Mutating an antibody Fv against bacterial ribosomal protein uL23

A glutamate in a loop just past the end of a strand, flanked by an alanine and a glycine, marks the site on the target, bacterial large ribosomal subunit protein uL23. The site also takes in a neighbouring strand and parts of two helices. Every structure and every effect on binding described here is computed, and none is measured.

The target sequence is: MAAFHYADVLIQPHLSEKSNDLMLNEGKYVFQVSVNATKLDVARAIKERFNVDVVEVNIINLPRKKKRVGRHEYMKNKRRKAIIALAEGQRIAELTEAV

The starting Fv, 222 residues in all, is: VH: QVQLQESGAELVRPGASVKLSCKASGYTFTRSYMNWVKQRPGQGLEWIGNIYTRSGYTNYNQKFKDKATLTVDKSSNTAYIQLSSPTSEDSAVYYCTRRDNSDAYWGQGTTLTVSA VL: DIQLTQSPALMSASPGEKVTMTCSASSSVLYIYWYQQKPRSSPKPWIYLTSKLASGVPARFSGSGSGTSYSLTISSMEAEDAATYYCQQQKVSGKTFGGGTKLELK

Predicted structure:
Amino acid sequence: MAAFHYADVLIQPHLSEKSNDLMLNEGKYVFQVSVNATKLDVARAIKERFNVDVVEVNIINLPRKKKRVGRHEYMKNKRRKAIIALAEGQRIAELTEAV
Amino acid sequence: QVQLQESGAELVRPGASVKLSCKASGYTFTRSYMNWVKQRPGQGLEWIGNIYTRSGYTNYNQKFKDKATLTVDKSSNTAYIQLSSPTSEDSAVYYCTRRDNSDAYWGQGTTLTVSA
Amino acid sequence: DIQLTQSPALMSASPGEKVTMTCSASSSVLYIYWYQQKPRSSPKPWIYLTSKLASGVPARFSGSGSGTSYSLTISSMEAEDAATYYCQQQKVSGKTFGGGTKLELK
Repeated sequence: MAAFHYADVLIQPHLSEKSNDLMLNEGKYVFQVSVNATKLDVARAIKERFNVDVVEVNIINLPRKKKRVGRHEYMKNKRRKAIIALAEGQRIAELTEAV
Repeated sequence: QVQLQESGAELVRPGASVKLSCKASGYTFTRSYMNWVKQRPGQGLEWIGNIYTRSGYTNYNQKFKDKATLTVDKSSNTAYIQLSSPTSEDSAVYYCTRRDNSDAYWGQGTTLTVSA
Repeated sequence: DIQLTQSPALMSASPGEKVTMTCSASSSVLYIYWYQQKPRSSPKPWIYLTSKLASGVPARFSGSGSGTSYSLTISSMEAEDAATYYCQQQKVSGKTFGGGTKLELK
């Protein structure tokens, strides 16, 4: 197995009013992730980046956006989000303190 | 230290709603889930559900969805489980429990007896 | 919901014997937690995150597994290890327990 690097999986935290509600009300976190990332890839990446343990990952594949250049329509790259549930008692302080 | 103090033993008639309590101390109550677990005499553990104490958001085991209602009172750091229409099947020990990373803290258990 | 099946339901072991009990999940989980319970007592955390020992748990205990198959092992049985052991999975929608393995001293 080649070296694993979390930056190949985790693109960025997804910060919106909806995701903040998940964090505050349910203790769940949302990340934009690589379109090829599996649930196991995401769990490993979160562990490596934040040193917390993931017990459940839910993947959301976002609708592709259309792009028009002249008379041609193209489909932008897929986007993927992951909703992360941590082992009870764990939190990602970097994200909770920003709110 | 972290303590979960549960209410005392209850004896109730069938159908008389009952509410059990779990008072927490020694940690920040509003940043965790509180879980409730049922254990009938000589039987195994059954997870009833949990409640996120900050928001009151609940998750229930489907088996208990119409039986149990979980609530919290943040001002008193107390979690509650209310059992509707108790029957003899509800006679059990009820635990509150909270996990903090590597540790799990359990209340002493509340024995509920539903008289025949 | 994920069902956990523990095997065996009942077992006995003499002092010094190696003990292995299993916990099988109906579908894949990321971690299994183990609890020890003695009569008239609340369950105690024993193993968390599949393989990590809770505070105060003797080093003779170990946990292993992945996916749908997990186990708890005692390298050398001691009298104080007689108890019932429960496994639990921690998915948000249901944090189900196994039915338990009762371990008796032979």

Numbering runs sequentially along each chain and follows no antibody scheme. Binder residues are marked heavy or light, and all others belong to the target. Each trial makes one mutation in the parent sequence, meaning the best design so far. The starting Fv has no reliably predicted position on the target.

Once phenylalanine in place of heavy Tyr52 is introduced in CDR-H2, the predicted interaction with the target strengthens. The Fv now takes up a defined position, with the ring lying against target Asn25 and Glu26 at the end of a helix. Phenylalanine keeps the flat face of tyrosine and drops its hydroxyl, but without a dependable model of the starting complex, the gain cannot be traced to that group. The mutation enters the parent sequence.

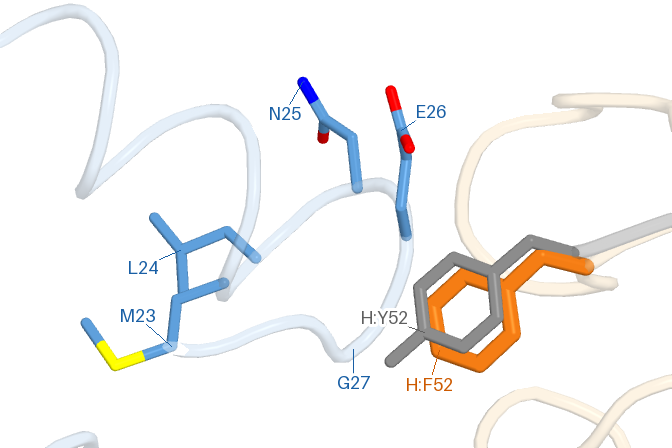
Phenylalanine in place of heavy Tyr52 near target Asn25 and Glu26, with the old side chain gray, the new one orange and target residues blue. Here and below, any dashes link polar atoms that lie close in one sampled model; the discussion ignores those that don't recur across predictions.

Predicted binding with threonine in place of light Val92, in CDR-L3, is essentially preserved. Valine rests against target Lys28 and makes a backbone hydrogen bond to Glu56. Threonine keeps that bond and adds a side-chain one to Glu56, but leaves Lys28, while light Tyr31 gains packing and a hydrogen bond with target Asp53. The new polar contacts may only repay the lost packing and the cost of shedding water. Valine stays.

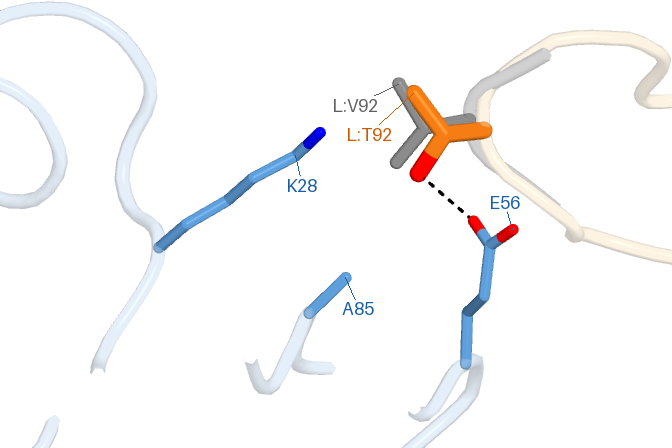
Threonine in place of light Val92, with target Lys28, Glu56 and Ala85.

When leucine in place of heavy Asn35 is applied in CDR-H1, contact with the target should weaken sharply. The asparagine amide hydrogen-bonds to target Glu88, the loop glutamate, and with leucine the model can no longer place the Fv with confidence. A carboxylate held in an interface needs donors to replace water, and leucine offers none, which likely explains the loss. Asparagine is kept.

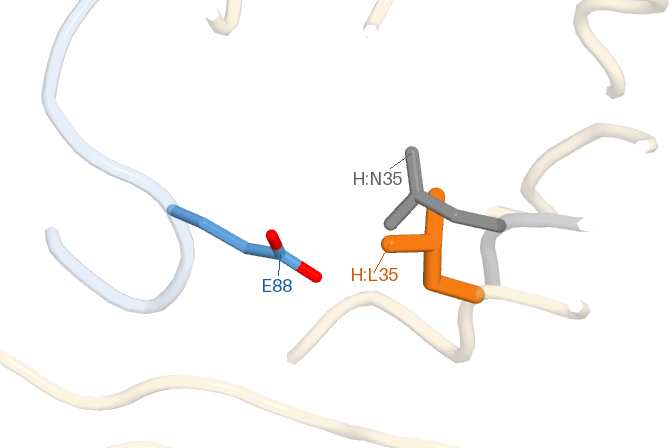
Leucine in place of heavy Asn35, with target Glu88.

Once proline in place of heavy Asn50 is introduced in CDR-H2, the modelled interaction weakens greatly. This asparagine also hydrogen-bonds to target Glu88, and the proline variant has no settled binding arrangement. Proline removes both the side-chain donor and the backbone NH, and it restricts the chain's geometry, so the cause could be a distorted binder as much as a lost bond. The parent sequence stands.

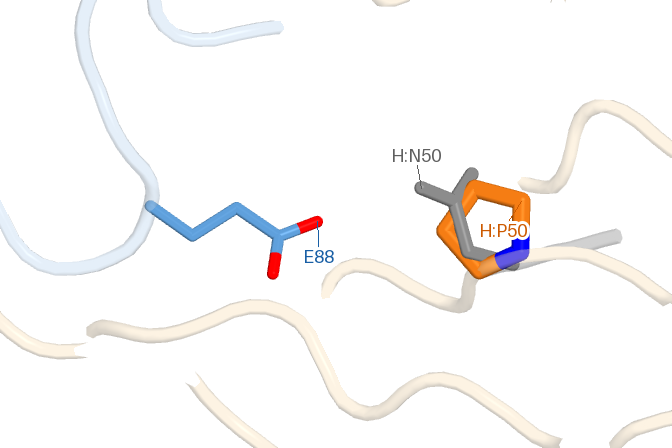
Proline in place of heavy Asn50, with target Glu88.

Computed binding with phenylalanine in place of light Tyr31, in CDR-L1, is impaired. The tyrosine lies against target Val54, and after the mutation the placement of the Fv becomes uncertain. Only the hydroxyl is removed, so packing alone does not explain the result. That group may favor the nearby target Asp53, to which this tyrosine hydrogen-bonds in the light Thr92 variant. Tyrosine remains.

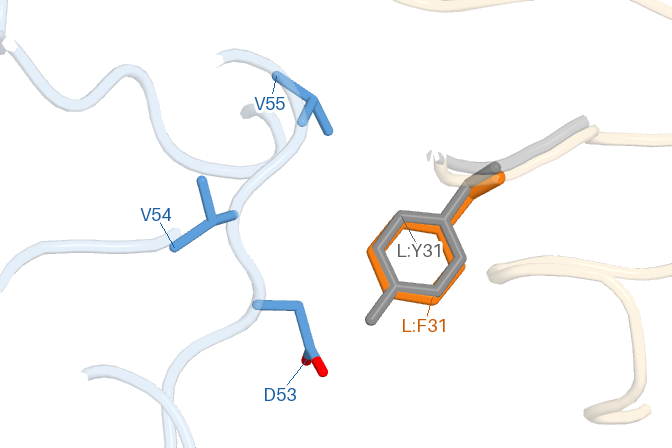
Phenylalanine in place of light Tyr31, with target Asp53, Val54 and Val55.

When arginine in place of heavy Tyr57 is applied in CDR-H2, contact with the target should weaken severely. The tyrosine sits against target Glu26, whereas the arginine variant yields no trustworthy complex. A positive charge might seem a natural partner for glutamate, but the position appears to need a broad, rigid ring more than an opposite charge. The mutation is dropped.

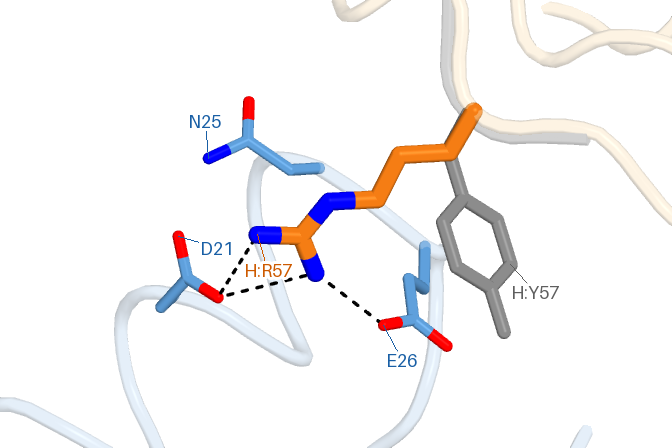
Arginine in place of heavy Tyr57, with target Asp21, Asn25 and Glu26.

Once alanine in place of heavy Ser55 is introduced in CDR-H2, the predicted interaction weakens by a wide margin. Serine nestles against target Asn25 and hydrogen-bonds to its backbone, and with alanine the docking is unresolved. Backbone groups at the end of a helix often lack partners within the helix, so this small hydroxyl probably serves as an anchor that a methyl cannot replace. Serine is retained.

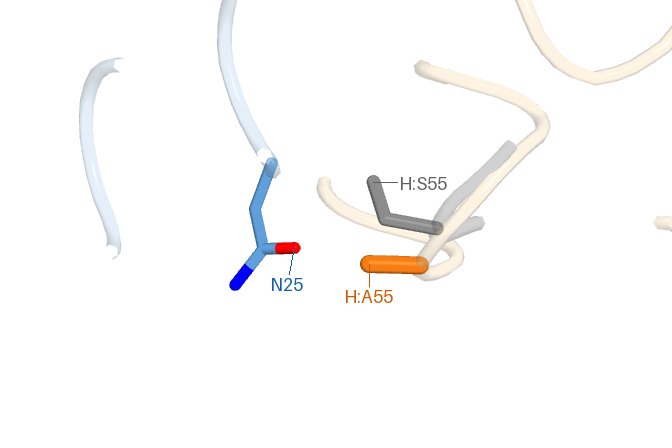
Alanine in place of heavy Ser55, with target Asn25.

Predicted binding with tyrosine in place of heavy Arg31, in CDR-H1, is improved. The arginine holds its positive charge close to that of target Arg91, while the neutral tyrosine only grazes this residue. Elsewhere, heavy Arg54 gains a hydrogen bond to the backbone of target Leu24, and light Tyr31 comes to rest on Asp53. Since the new ring touches so little, relief of repulsion is the likelier source of the gain. Heavy Tyr31 joins the parent sequence.

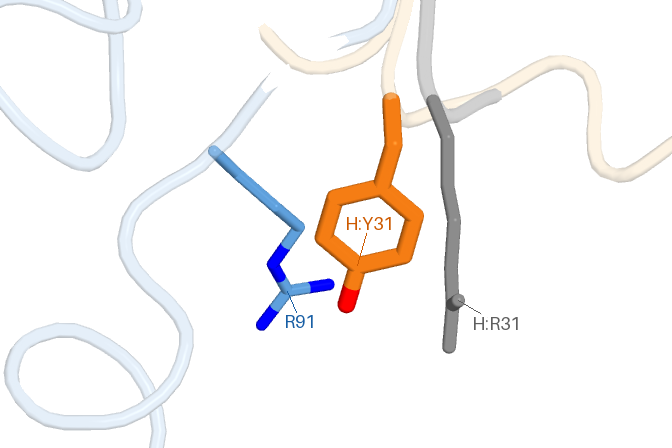
Tyrosine in place of heavy Arg31, with target Arg91.

When asparagine in place of heavy Tyr57 is applied, contact with the target should weaken drastically. The parent's ring covers target Glu26, and without it the Fv again finds no definite position. A short neutral amide fares poorly here, as does the long charged arginine, which supports the inference that the aromatic surface matters. Tyrosine stays.

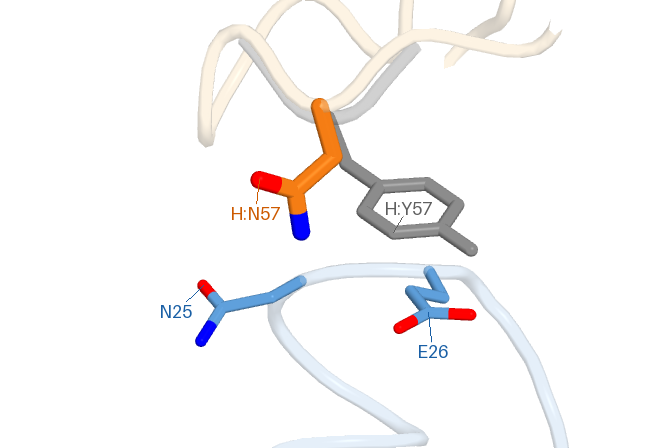
Asparagine in place of heavy Tyr57, with target Asn25 and Glu26.

Once methionine in place of heavy Phe52 is introduced, the computed interaction weakens. Phenylalanine presses against target Asn25 and Glu26, whereas methionine just brushes Leu24 and Asn25. Heavy Tyr33 also loses its packing on target Glu26, and heavy Asn101 its packing on Gln90. A hydrogen bond regained between heavy Asn50 and target Glu88 does not make up the difference. Hydrophobicity alone seems insufficient, and a flat ring probably fits this helix end better than a flexible chain. Phenylalanine is kept.

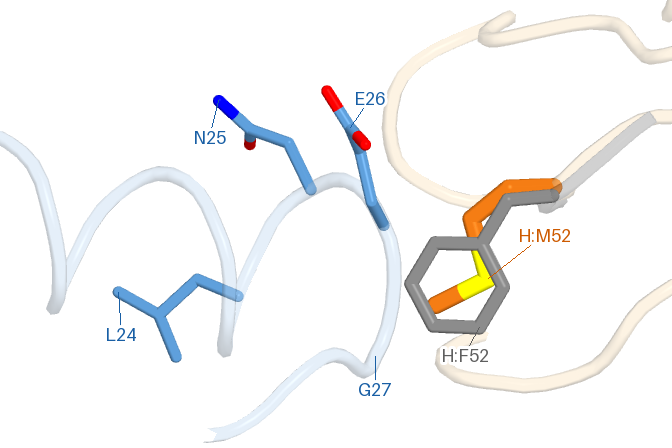
Methionine in place of heavy Phe52, with target Leu24, Asn25, Glu26 and Gly27.

Modelled binding with threonine in place of heavy Asp100, in CDR-H3, is badly impaired. The aspartate makes only glancing contact with target Glu88 and Gly89, yet the threonine variant cannot be placed reliably. The contacts do not explain a loss this large. One possibility is that the aspartate helps hold its own loop in shape. The parent sequence is unchanged.

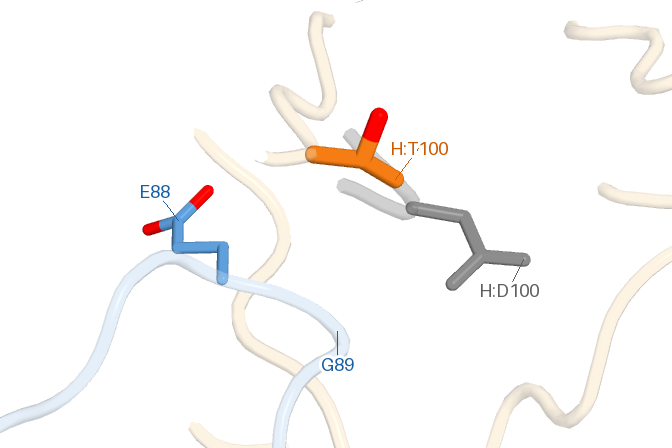
Threonine in place of heavy Asp100, with target Glu88 and Gly89.

When phenylalanine in place of light Leu30 is applied in CDR-L1, contact with the target should strengthen. Leucine touches target Ala43, Val54 and Val55. Phenylalanine keeps these and also reaches Lys39 and Leu40 on the helix and Glu56 and Val57 on the strand. The larger ring appears to fill a mostly hydrophobic patch between helix and strand that leucine only partly covers. It is carried forward.

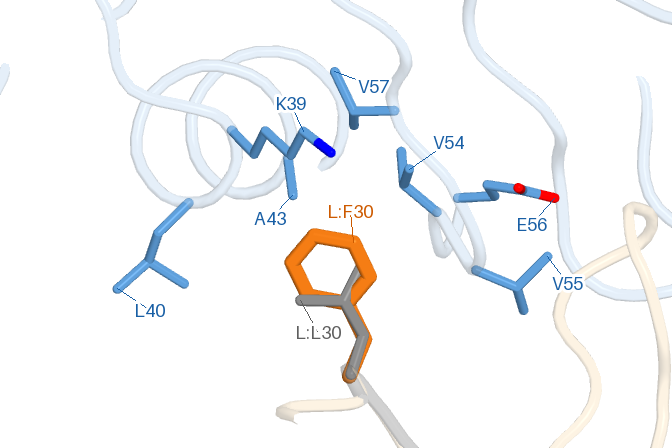
Phenylalanine in place of light Leu30, with target Lys39, Leu40, Ala43 and Val54 through Val57.

Once tyrosine in place of heavy Asn35 is introduced, the predicted interaction weakens steeply. The parent's amide bonds to target Glu88, and the tyrosine variant has no credible docking. Tyrosine can donate a hydrogen bond, but its hydroxyl sits much farther out on a bulky ring. Taken with the leucine result, this suggests that the position needs a donor that is also compact. Asparagine remains.

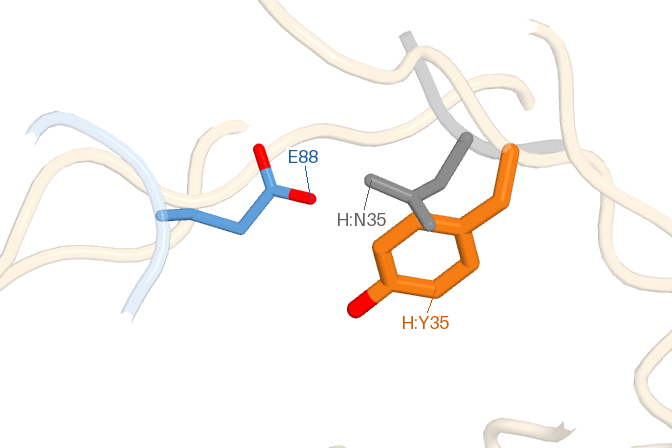
Tyrosine in place of heavy Asn35, with target Glu88.

Computed binding with isoleucine in place of light Val92 is improved. Both residues make the backbone hydrogen bond to target Glu56, but isoleucine also reaches Ala85 and Glu88. Heavy Tyr31 meanwhile loses its contact with target Arg91. The extra carbon probably fills space that neither valine nor the similarly sized threonine can reach. Isoleucine passes into the parent sequence.

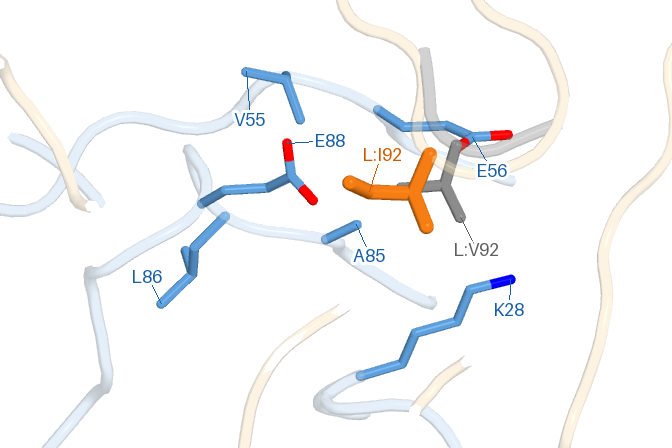
Isoleucine in place of light Val92, with target Glu56, Ala85 and Glu88.

When tryptophan in place of heavy Tyr33 is applied in CDR-H1, contact with the target should persist about unchanged. Tyrosine lies on target Glu26 and hydrogen-bonds to its backbone. Tryptophan gives up that bond but spans Glu26 and Glu88. Heavy Tyr31 gains a hydrogen bond to the target Met23 backbone and contact with Arg91, light Ile92 reaches target Val55, and heavy Phe52 slips off target Gly27. These gains and losses seem to cancel, and tyrosine stays.

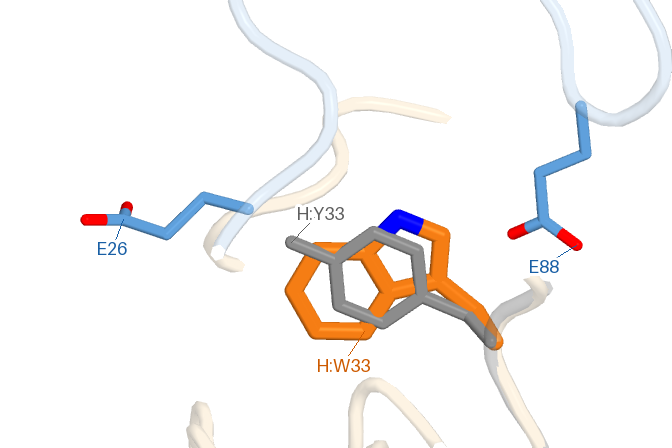
Tryptophan in place of heavy Tyr33, with target Glu26 and Glu88.

Once threonine in place of light Lys91 is introduced in CDR-L3, the modelled interaction weakens greatly. Both side chains touch target Glu56, so the direct contact explains little. The losses lie nearby: light Phe30 leaves target Val54, light Tyr31 loses its hydrogen bond to Asp53, and light Ile92 leaves Glu88, although heavy Asn101 gains packing on Gln90. Lysine's length and positive charge may help seat the light chain on this acidic surface. It is retained.

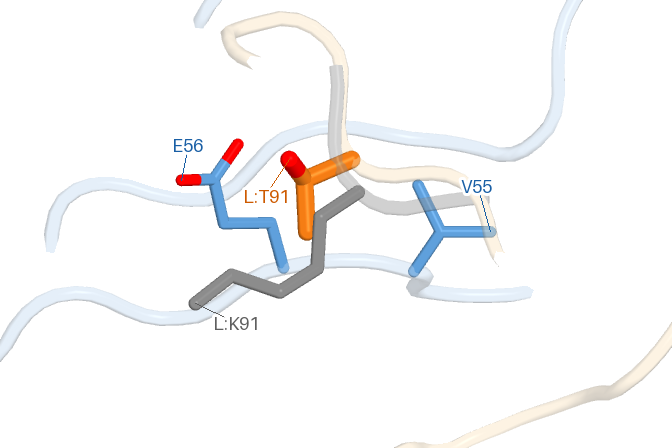
Threonine in place of light Lys91, with target Val55 and Glu56.

Predicted binding with tyrosine in place of heavy Phe52, a return to the starting residue, is roughly preserved. Both rings lie against target Asn25 and Glu26. Tyrosine lacks the contact with Gly27, while light Ile92 gains one with Val55. The earlier advantage of phenylalanine therefore seems to depend on the surrounding sequence, and in this parent either ring serves. Phenylalanine stays.

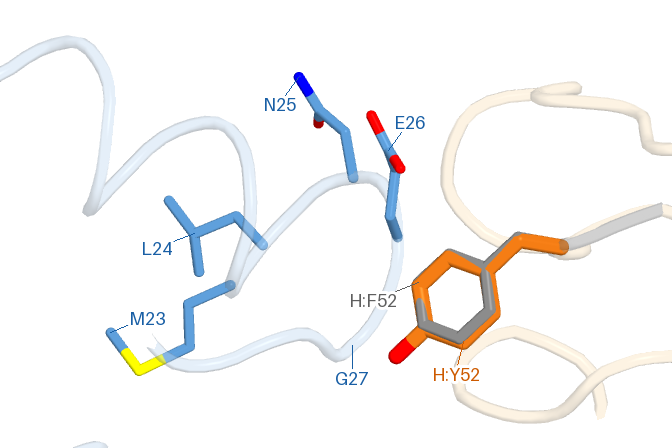
Tyrosine in place of heavy Phe52, with target Asn25, Glu26 and Gly27.

The best design carries heavy Tyr31, heavy Phe52, light Phe30 and light Ile92. Its predicted binding is far better than that of the starting Fv, and its interface is modelled with confidence.

Its sequence is: VH: QVQLQESGAELVRPGASVKLSCKASGYTFTYSYMNWVKQRPGQGLEWIGNIFTRSGYTNYNQKFKDKATLTVDKSSNTAYIQLSSPTSEDSAVYYCTRRDNSDAYWGQGTTLTVSA VL: DIQLTQSPALMSASPGEKVTMTCSASSSVFYIYWYQQKPRSSPKPWIYLTSKLASGVPARFSGSGSGTSYSLTISSMEAEDAATYYCQQQKISGKTFGGGTKLELK

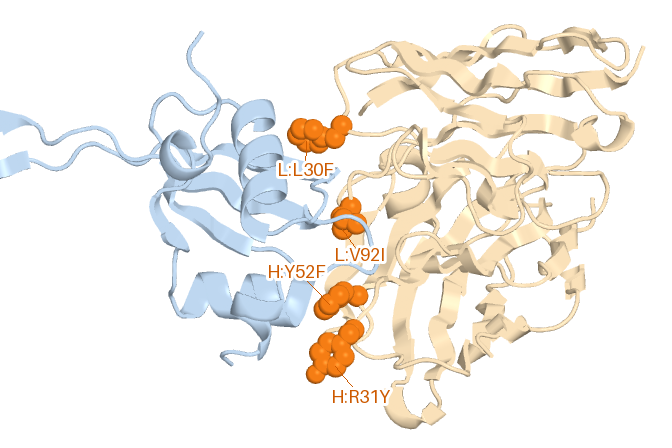
The whole final complex, with the target pale blue, the binder pale orange and the side chains that differ from the start as orange spheres.

The predictions favor a binder that surrounds target Glu88 with hydrogen-bond donors and positive charge. Heavy Asn35 supplies a compact amide, light Lys95 a salt bridge and heavy Arg99 packing, while heavy Asn101 bonds to the Glu88 backbone and to Gln90. At the helix end from target Leu24 to Glu26, they favor aromatic rings at heavy 33, 52 and 57, with heavy Ser55 and Arg54 bonding to the target backbone.

On the light chain, they favor a large hydrophobic ring at position 30 for the patch between target Leu40, Ala43 and Val54 to Val57, and isoleucine at 92 against Ala85. Light Tyr31 offers its hydroxyl to target Asp53, and light Lys91 and Ser93 meet Glu56.

The predictions argue against a positive charge at heavy 31 beside target Arg91, nonpolar or bulky residues at heavy 35, and loss of the rings at heavy 52 and 57 or the hydroxyls at heavy 55 and light 31. They also disfavor proline at heavy 50, and threonine in place of heavy Asp100 or light Lys91, two residues that appear to matter more than their direct contacts suggest.